Nanobody design against a TRASH domain-containing protein

The target is a TRASH domain-containing protein from Sulfodiicoccus acidiphilus: MVEGSGCALCGASWGNVWRDVEGTRLFFCCEVCAVGFTNFVERAKRDAGWSKVDRVRIVGDFRGRKGSVESGGERRVYFFTLNSDGSLRTFLRTE

The starting nanobody, numbered sequentially along its chain, is: QVQLQESGGGLVQPGGSLRLSCAASGTIYTYSFNGWYRQAPGKERELVASIYGELLEFYAESVEGRFTISRDNVKNTLYLQMNSLKPEDTAMYYCRDGHSGSWGQGTQVTVSS

Predicted structure:
């Protein structure tokens, strides 16, 4: 099995899910991570009133993640966790 | 065919810095030539940092704020800047191209007092 490029959300080196998000092709180990990342980005856009996200930086794991997002020179940081189906369980702006 | 060559490892004291490079030969795609991994003795190989186009950087929590990944798409070279090194960072460091499945042979980083 061809291993992936490191899951964009959890870092796993296996899987086969590819998704275009914000104009960039991303690799995910599974559908839950793909849905979870997409949910995070879309929720951040709604919270900030942004139409797009230019950059994302993710740190952490299923116990809690810090997601830094940028759009048009503005930056926000959120803490978030996911349910087992990829929906957001926790979503809090921390910066 | 993709061949990967890591370099820049070495012996360094705690608090020190190293810059790893991974030069790729062959056909490279930015969506899959994107990750640094490490393996310490007796442990499984783990993703340390990855970069996805110009959109996303991922970091393991243990290296946040200390390591920075970057890529030079003209030179087909992936970099890992490692600052504030700790003994627990001691490992063989590998780059990977996900499209071909290729790994480099690795470069040893040893952080010891």
């Amino acid at each position: 099995m061809v291993e992936g490029s490191g899951c964009a959300l959890c870092g796993a080196s296996w899987g086969n899910v590819w998704r275009d998000v914000e104009g960039t092709r991303l690799f995910f180990c599974c559908e839950v991570c793909a849905v979870g990342f997409t949910n995070f980005v879309e929720r951040a856009k709604r919270d900030a009133g942004w139409s797009k996200v230019d950059r994302v930086r993710i740190v952490g794991d299923f116990r809690g993640r810090k997601g830094s997002v940028e759009s048009g020179g503005e930056r926000r940081v959120y803490f978030f966790t996911l349910n087992s189906d990829g929906s957001l369980r926790t979503f809090l702006r921390t910066e | 065919q993709v061949q990967l060559q890591e370099s820049g490892g070495g012996l360094v004291q705690p608090g020190g810095s190293l810059r790893l490079s991974c030069a790729a030969s062959g056909t490279i795609y930015t969506y899959s030539f994107n990750g640094w991994y490490r393996q310490a003795p007796g442990k499984e190989r783990e993703l340390v940092a990855s970069i996805y186009g110009e959109l996303l950087e991922f970091y393991a929590e243990s290296v946040e704020g200390r390591f920075t990944i970057s890529r030079d798409n003209v030179k087909n070279t992936l970099y890992l800047q490692m600052n504030s090194l700790k003994p627990e960072d001691t490992a063989m460091y590998y780059c990977r191209d996900g499209h071909s499945g290729s790994w480099g042979q690795g470069t040893q980083v040893t952080v010891s007092s």

All structures and binding effects here are inferred by computation rather than observed.

1. After the binder edits Leu56Asp and Tyr59Val, does predicted binding go down from the reference, the best design so far? Yes, sharply, and no reliable pose emerges. In the binder's CDR2, Leu56 rests against target Ala8, Leu26, Phe37, Val56 and Ile58, while Tyr59 pairs backbones with target Ile58. Burying a charge in that hydrophobic patch is probably costly, though neither edit is tested alone.

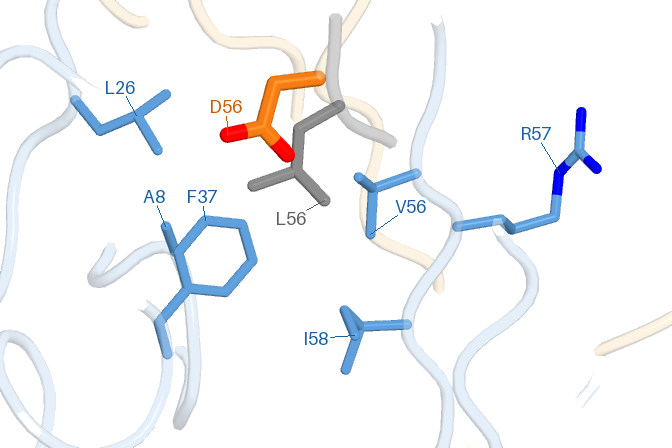
Leu56Asp on the earlier pose near target Leu26, Phe37 and Val56, with the old side chain gray, the new one orange and target residues blue. Dashes in these pictures mark polar contacts in a single prediction; the text goes by what most predictions agree on, which may be fewer bonds.

2. Up, down or flat: how do Phe33Trp and Glu54Arg affect predicted binding? Up, and this becomes the reference. The binder's Phe33, in CDR1, has no stable contact, whereas Trp33 lies along target Gly4, Ser5 and Gly6 and hydrogen-bonds to the Gly6 backbone. Binder position 54 remains peripheral. Tryptophan's broad ring and NH group plausibly suit this glycine-rich loop, although the pose also shifts.

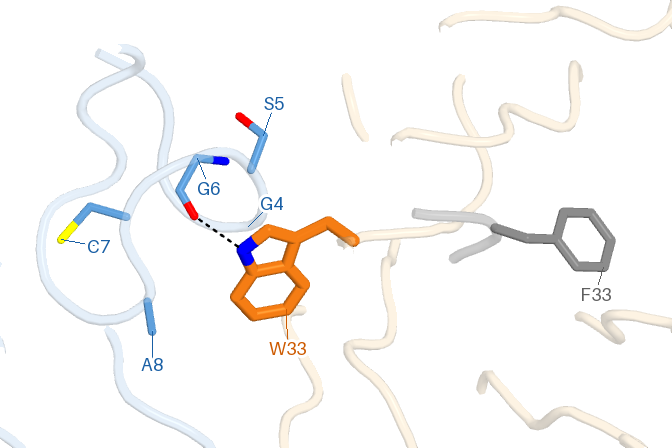
Phe33Trp beside target Gly4, Ser5 and Gly6, with the old binder laid onto the new pose.

3. Are Tyr52Thr, Leu56Phe and Phe58Trp predicted to undermine what the reference does well? No, they build on it and are carried forward. As the pose shifts again, the binder's Thr52 gives up tyrosine's hydrogen bonds but still meets target Leu26. Its Phe56 trades target Ala8 for Val21 and Thr24. Its Trp58 leaves target Glu3 and Gly4 for Leu9, Cys10, Gly11 and Ile58, bonding to the Leu9 backbone. Fuller coverage of hydrophobic surface may explain the gain.

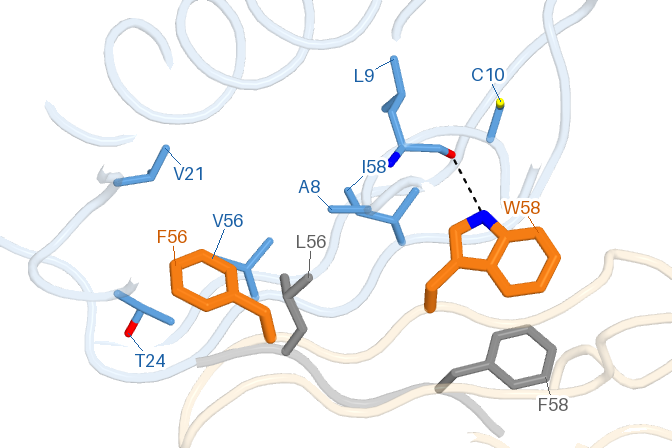
Leu56Phe and Phe58Trp with target Leu9, Cys10, Val21, Thr24 and Ile58.

4. With Thr52Ile, Leu55Lys and Gly101Tyr, does predicted binding go down? Yes, it falls. The binder's Ile52 adds contact with target Ala8, and its Lys55 adds hydrogen bonds to the backbone of target Glu22 and Val53. Tyr101, in CDR3, finds no lasting partner. These added contacts do not explain the loss.

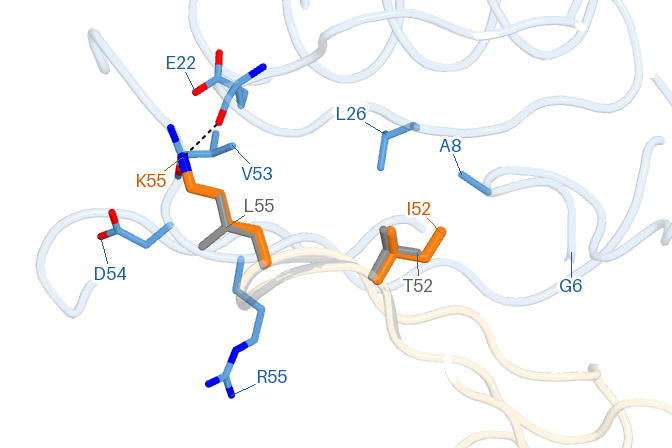
Leu55Lys and Thr52Ile with target Ala8, Glu22, Leu26 and Val53.

5. Which way does predicted binding move with Thr52Asp, Leu55Gln, Phe56Leu and Arg96Gly: up, down or flat? Far down, with no dependable pose. The binder's Asp52 puts a charge where threonine meets hydrophobic target Leu26, and its Leu56 removes the ring from the neighboring patch. Leucine serves there in the starting design, so it may not be the whole cause.

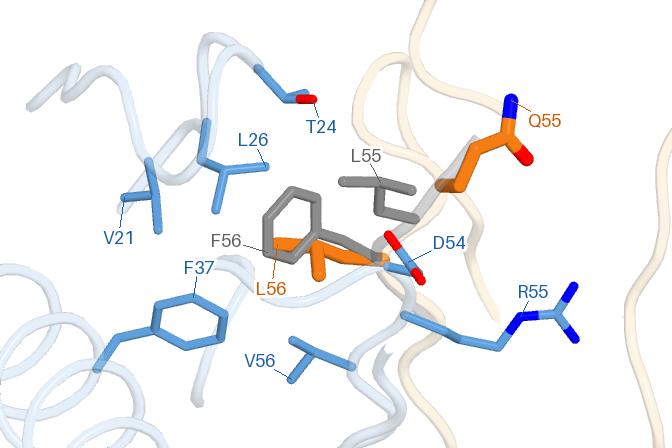
Phe56Leu and Leu55Gln on the earlier pose, near target Leu26, Phe37 and Asp54.

6. Do Phe56Pro, Tyr59Trp, Gly98Glu and Ser100Tyr undermine the reference's predicted binding? Yes, severely, and the model cannot place the binder with confidence. Proline lacks a backbone NH and could distort the binder stretch that pairs with target Val56 and Ile58, besides removing Phe56's ring. The CDR3 residues being replaced only graze the target's N-terminal loop.

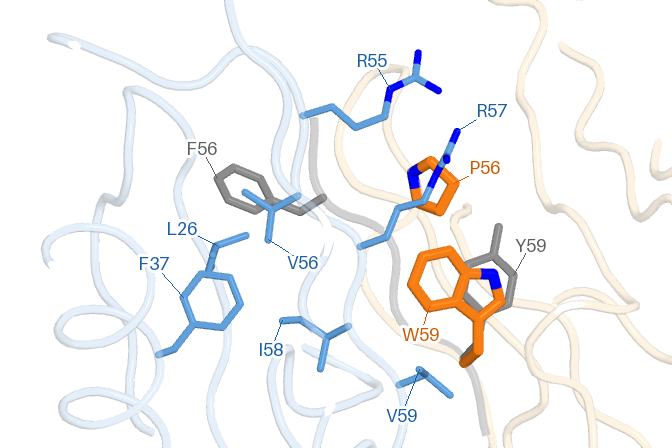
Phe56Pro and Tyr59Trp on the earlier pose, beside target Phe37, Val56, Ile58 and Val59.

7. After Thr52Tyr, Tyr59Ser, Arg96Leu and His99Ile, is binding predicted to drop? Yes, steeply, and no trustworthy pose remains. Serine offers much less surface than the binder's Tyr59, which leans on target Val59. Tyrosine at binder position 52 is accommodated before step 3 but might be crowded now. The individual effects cannot be separated.

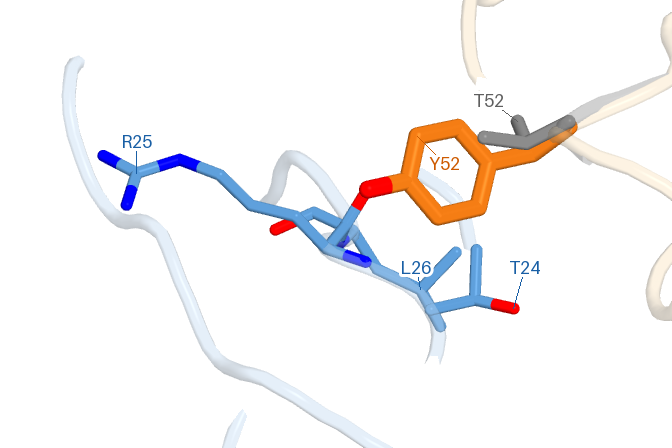
Thr52Tyr on the earlier pose, near target Thr24, Arg25 and Leu26.

8. Up, down or flat: what do Gly53Arg, Leu55Lys, Phe56Leu and Gly98Pro do to predicted binding? Down, by a lot, leaving the pose uncertain. The binder again loses the ring that meets target Leu26 and Phe37. It also loses flexible glycines beside target Thr24 and the N-terminal loop, where bulk or rigidity may fit poorly.

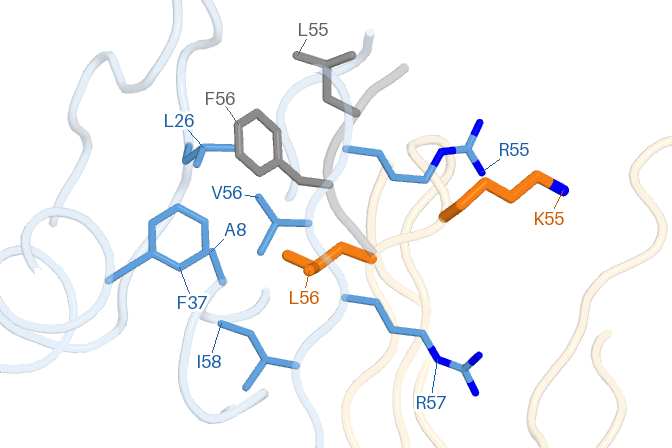
Phe56Leu and Leu55Lys with target Leu26, Phe37, Arg55 and Val56.

9. Are Asn34Leu, His99Arg and Gly101Asn expected to undermine the reference? No, they keep pace, and the reference stays. Binder position 34 has no stable contact either way, while Arg99 and Asn101 merely brush target Met1 and Glu3. Such marginal contacts probably matter little.

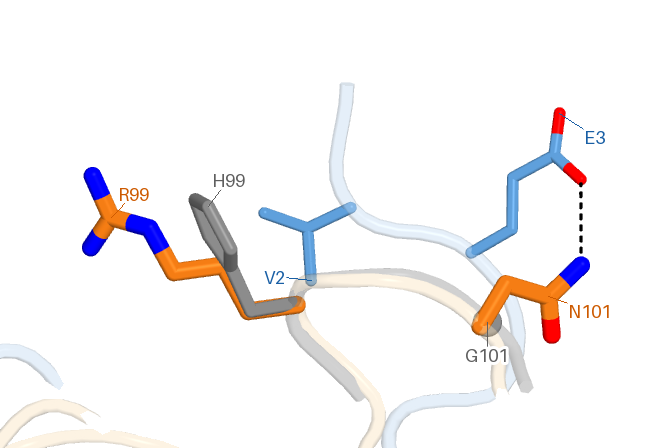
His99Arg and Gly101Asn near target Val2 and Glu3.

10. Following Trp33Phe, Leu55Tyr and Gly101Tyr, does predicted binding decline? Yes, it does. The binder's Phe33 loses tryptophan's hold on target Ser5 and Gly6, including the hydrogen bond. Its Tyr55 lies against target Arg55 instead of Asp54, and its Tyr101 reaches target Met1 and Glu3. The loss fits a useful role for Trp33, as in step 2, without isolating it.

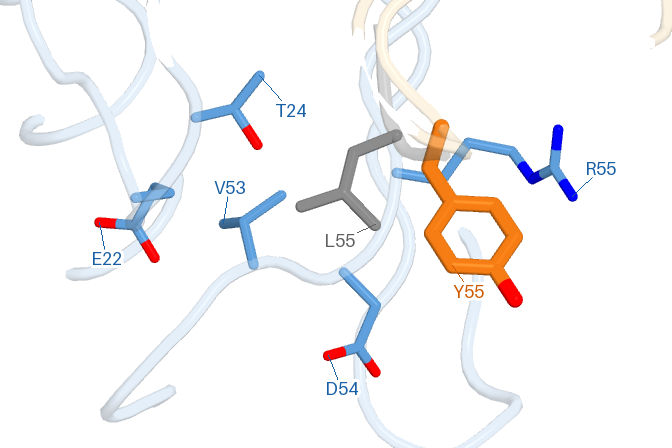
Leu55Tyr near target Thr24, Asp54 and Arg55.

11. Is predicted binding up, down or flat with Trp33Phe, Phe56Val, Trp58Asn and His99Tyr? Down. The binder's Val56 keeps only Leu26 and Phe37 of the target patch. Its Asn58 bonds to the backbone of target Ala8 and Leu9 but covers less surface, and its Phe33 touches the target loop without a hydrogen bond. Tyr99's new contact with target Glu3 apparently cannot offset the shrunken side chains.

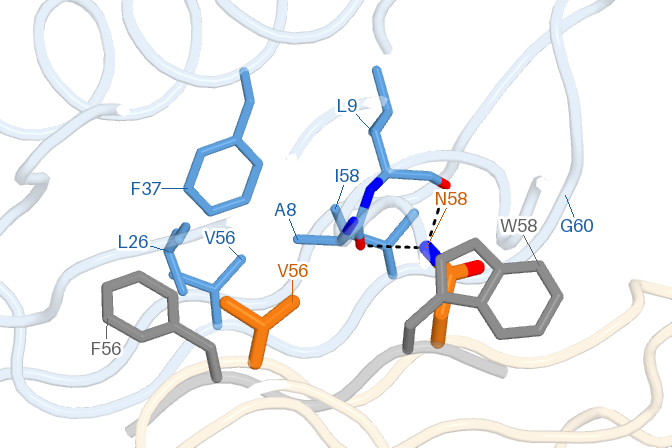
Trp58Asn and Phe56Val with target Ala8, Leu9, Leu26 and Phe37.

12. Do Tyr31Phe, Tyr59Phe, Arg96His and Gly101Ala undermine the reference's predicted hold on the target? Yes, heavily. The binder's Phe59 keeps its backbone pairing but leans on target Arg57 instead of Val59, and its His96 gains hydrogen bonds to target Glu3 and Ser5. Meanwhile the unedited Trp33 loses target Gly6, and Phe56 loses target Val21. The new contacts may come at the expense of better ones.

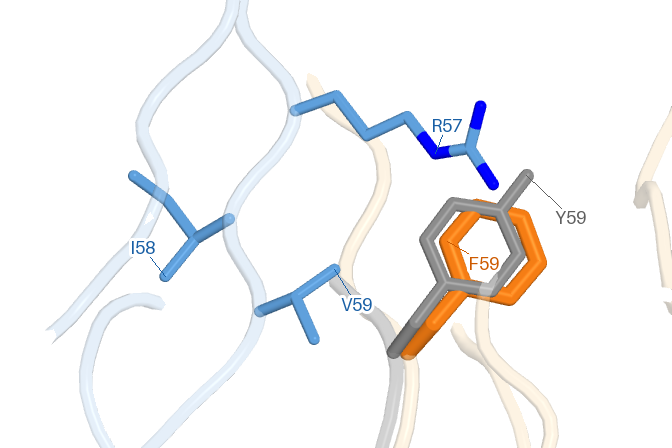
Tyr59Phe beside target Arg57, Ile58 and Val59.

13. After Tyr31Asn, Ser32Gly, Asn34Leu and His99Arg, does predicted binding go down? No, it goes up, giving a new reference. The binder's Arg99 now settles against target Val2, and its Arg96 against target Gly4, while the edited CDR1 residues make little or no contact. Since Asn34Leu and His99Arg also appear in the neutral step 9, the edits at 31 and 32 may help indirectly, perhaps through loop shape.

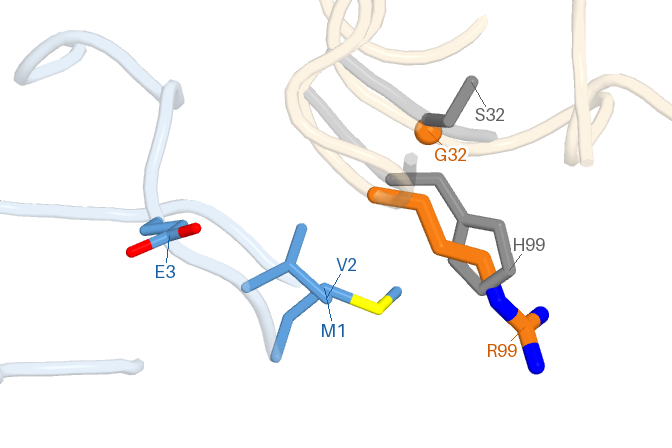
His99Arg and Ser32Gly, with target Met1, Val2 and Glu3.

14. Up, down or flat: where do Arg54His, Phe56Val, Trp58Phe and Gly98Tyr take predicted binding? Far down. The binder's Val56 again reaches only target Leu26 and Phe37, and its Phe58 retains only target Ile58, losing the bond to Leu9. New contacts from His54 to target Arg55 and from Tyr98 to target Ser5 seem a poor exchange for that hydrophobic coverage.

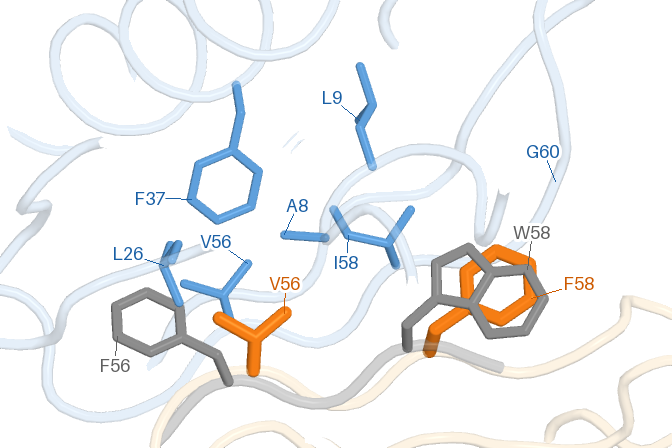
Phe56Val and Trp58Phe with target Leu9, Leu26, Phe37 and Ile58.

15. Are Tyr29Phe, Tyr59Leu, Gly98Arg and Arg99Ser predicted to undermine the reference? Yes, they weaken it. The binder's Arg98 spreads across target Val2, Ser5, Trp18 and Phe27, but its Leu59 loses target Val59 and its Ser99 loses target Val2. The binder's Trp58 also slips off target Leu9. Extra CDR3 contact apparently fails to cover these losses.

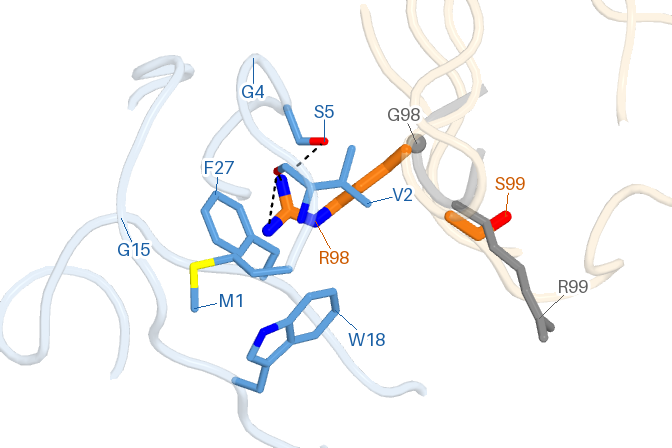
Gly98Arg and Arg99Ser with target Val2, Ser5, Trp18 and Phe27.

16. With Tyr29Asp, Leu55Gln and Gly101Asn, does predicted binding fall? No, it rises, and the edits are kept. The binder's Gln55 preserves leucine's contact with target Asp54 and backbone pairing with target Val56, while its amide adds a hydrogen bond to target Thr24. Asp29 and Asn101 contribute little direct contact. The new bond is a plausible cause, though Gln55 does not rescue the combination in step 5.

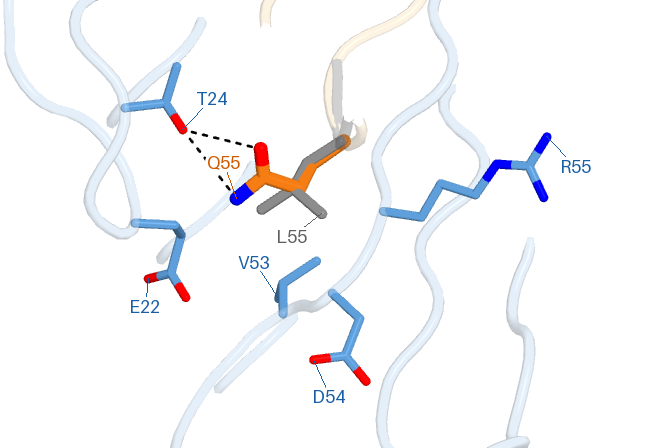
Leu55Gln near target Glu22, Thr24 and Asp54.

17. Do Thr52Asp, Phe56Gln and Trp58Val send predicted binding up, down or leave it flat? Down, drastically. The binder adopts a different pose, in which its Asp52 forms a salt bridge with target Arg46 and the other edited residues only skim the surface. Polar replacements facing target Leu26 and Phe37 probably remove much of the attraction to the original site.

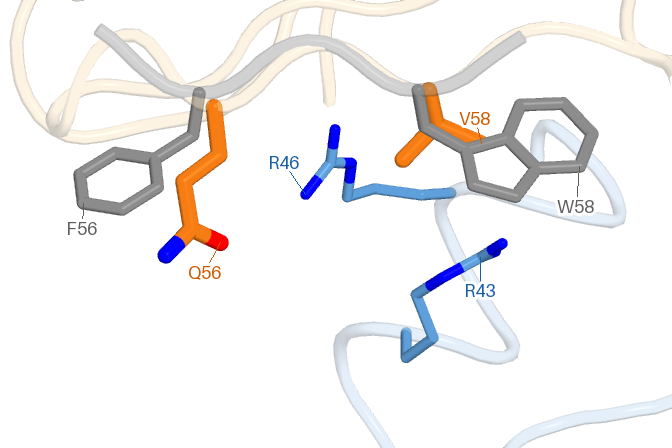
Trp58Val and Phe56Gln near target Arg43 and Arg46, with the old binder laid onto the new pose.

18. Would Phe56Asn, Glu57Asp and Tyr59Trp undermine the reference's predicted binding? Yes, greatly, and no convincing pose is found. Asparagine is small and polar for the hydrophobic patch that the binder's Phe56 covers. Its neighbors also change: Glu57, which forms salt bridges with target Arg55 and Arg57, and Tyr59, which rests on target Arg57 and Val59.

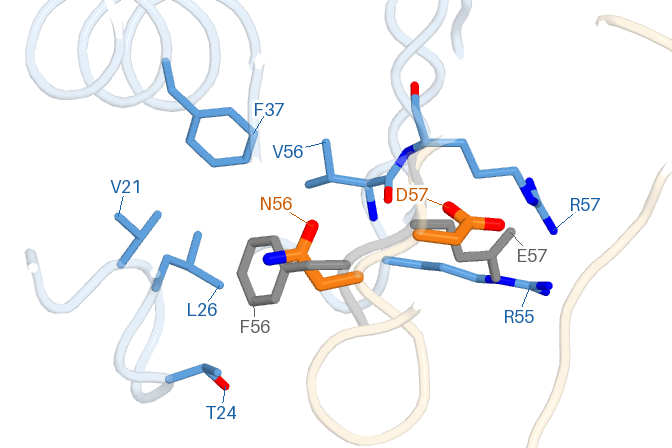
Phe56Asn and Glu57Asp on the earlier pose, near target Leu26, Phe37, Arg55 and Arg57.

19. After Thr52Ala, Glu57Asp and Trp58Thr, does predicted binding go down? No, it stays about level, and the reference stands. The binder's Asp57 keeps the salt bridges and backbone pairing, which suggests that step 18 suffers mainly from its other edits. Ala52 and Thr58 make only faint contact, so a large ring at binder position 58 appears dispensable here, with Phe56 still in place.

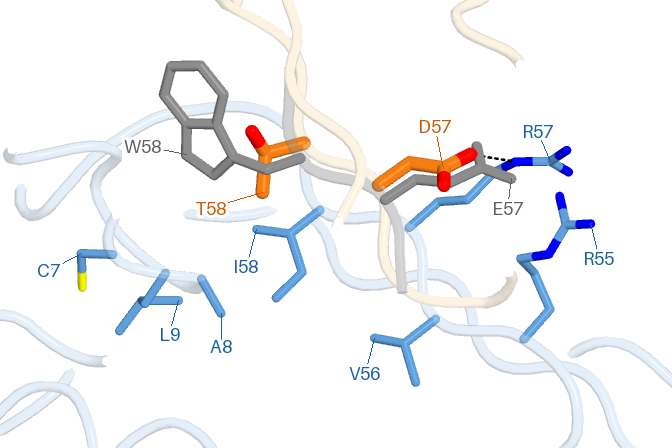
Glu57Asp and Trp58Thr with target Leu9, Arg55, Arg57 and Ile58.

The best design overall comes from step 16. It carries the edits of steps 2, 3, 13 and 16, has a confidently modelled interface and is predicted to bind far better than the start: QVQLQESGGGLVQPGGSLRLSCAASGTIDTNGWLGWYRQAPGKERELVASITGRQFEWYAESVEGRFTISRDNVKNTLYLQMNSLKPEDTAMYYCRDGRSNSWGQGTQVTVSS

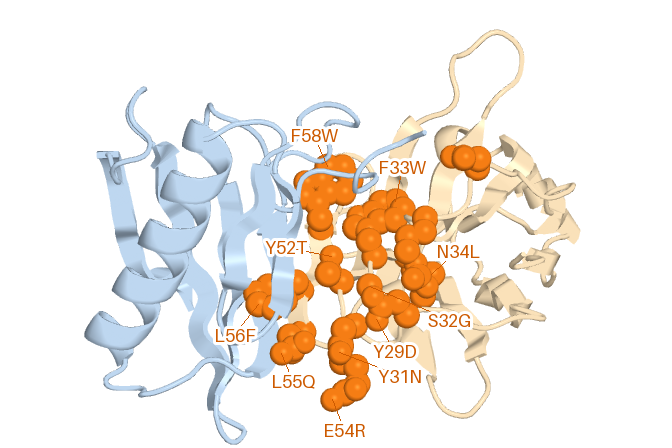
The final complex, with the target pale blue, the binder pale orange and side chains that differ from the start as orange spheres.

The predictions favor a binder whose CDR2 pairs backbones with the target strand at Val56 and Ile58. At binder position 56 they favor phenylalanine, covering target Val21, Thr24, Leu26, Phe37 and Val56. Around it, they favor glutamine at 55 for target Thr24, an acidic residue at 57 for target Arg55 and Arg57, tyrosine at 59 and a small, uncharged residue at 52. The binder's Trp33 suits the target loop at Ser5 and Gly6, while its Trp58 covers target Leu9 to Gly11 but seems more replaceable. Its framework Glu64 adds a salt bridge to target Lys66.

The predictions disfavor small or polar residues at binder position 56, aspartate at 52, replacing Tyr59 or Gly98, and gaining CDR3 contacts at the expense of CDR2. Because every step combines edits, each of these preferences remains an inference.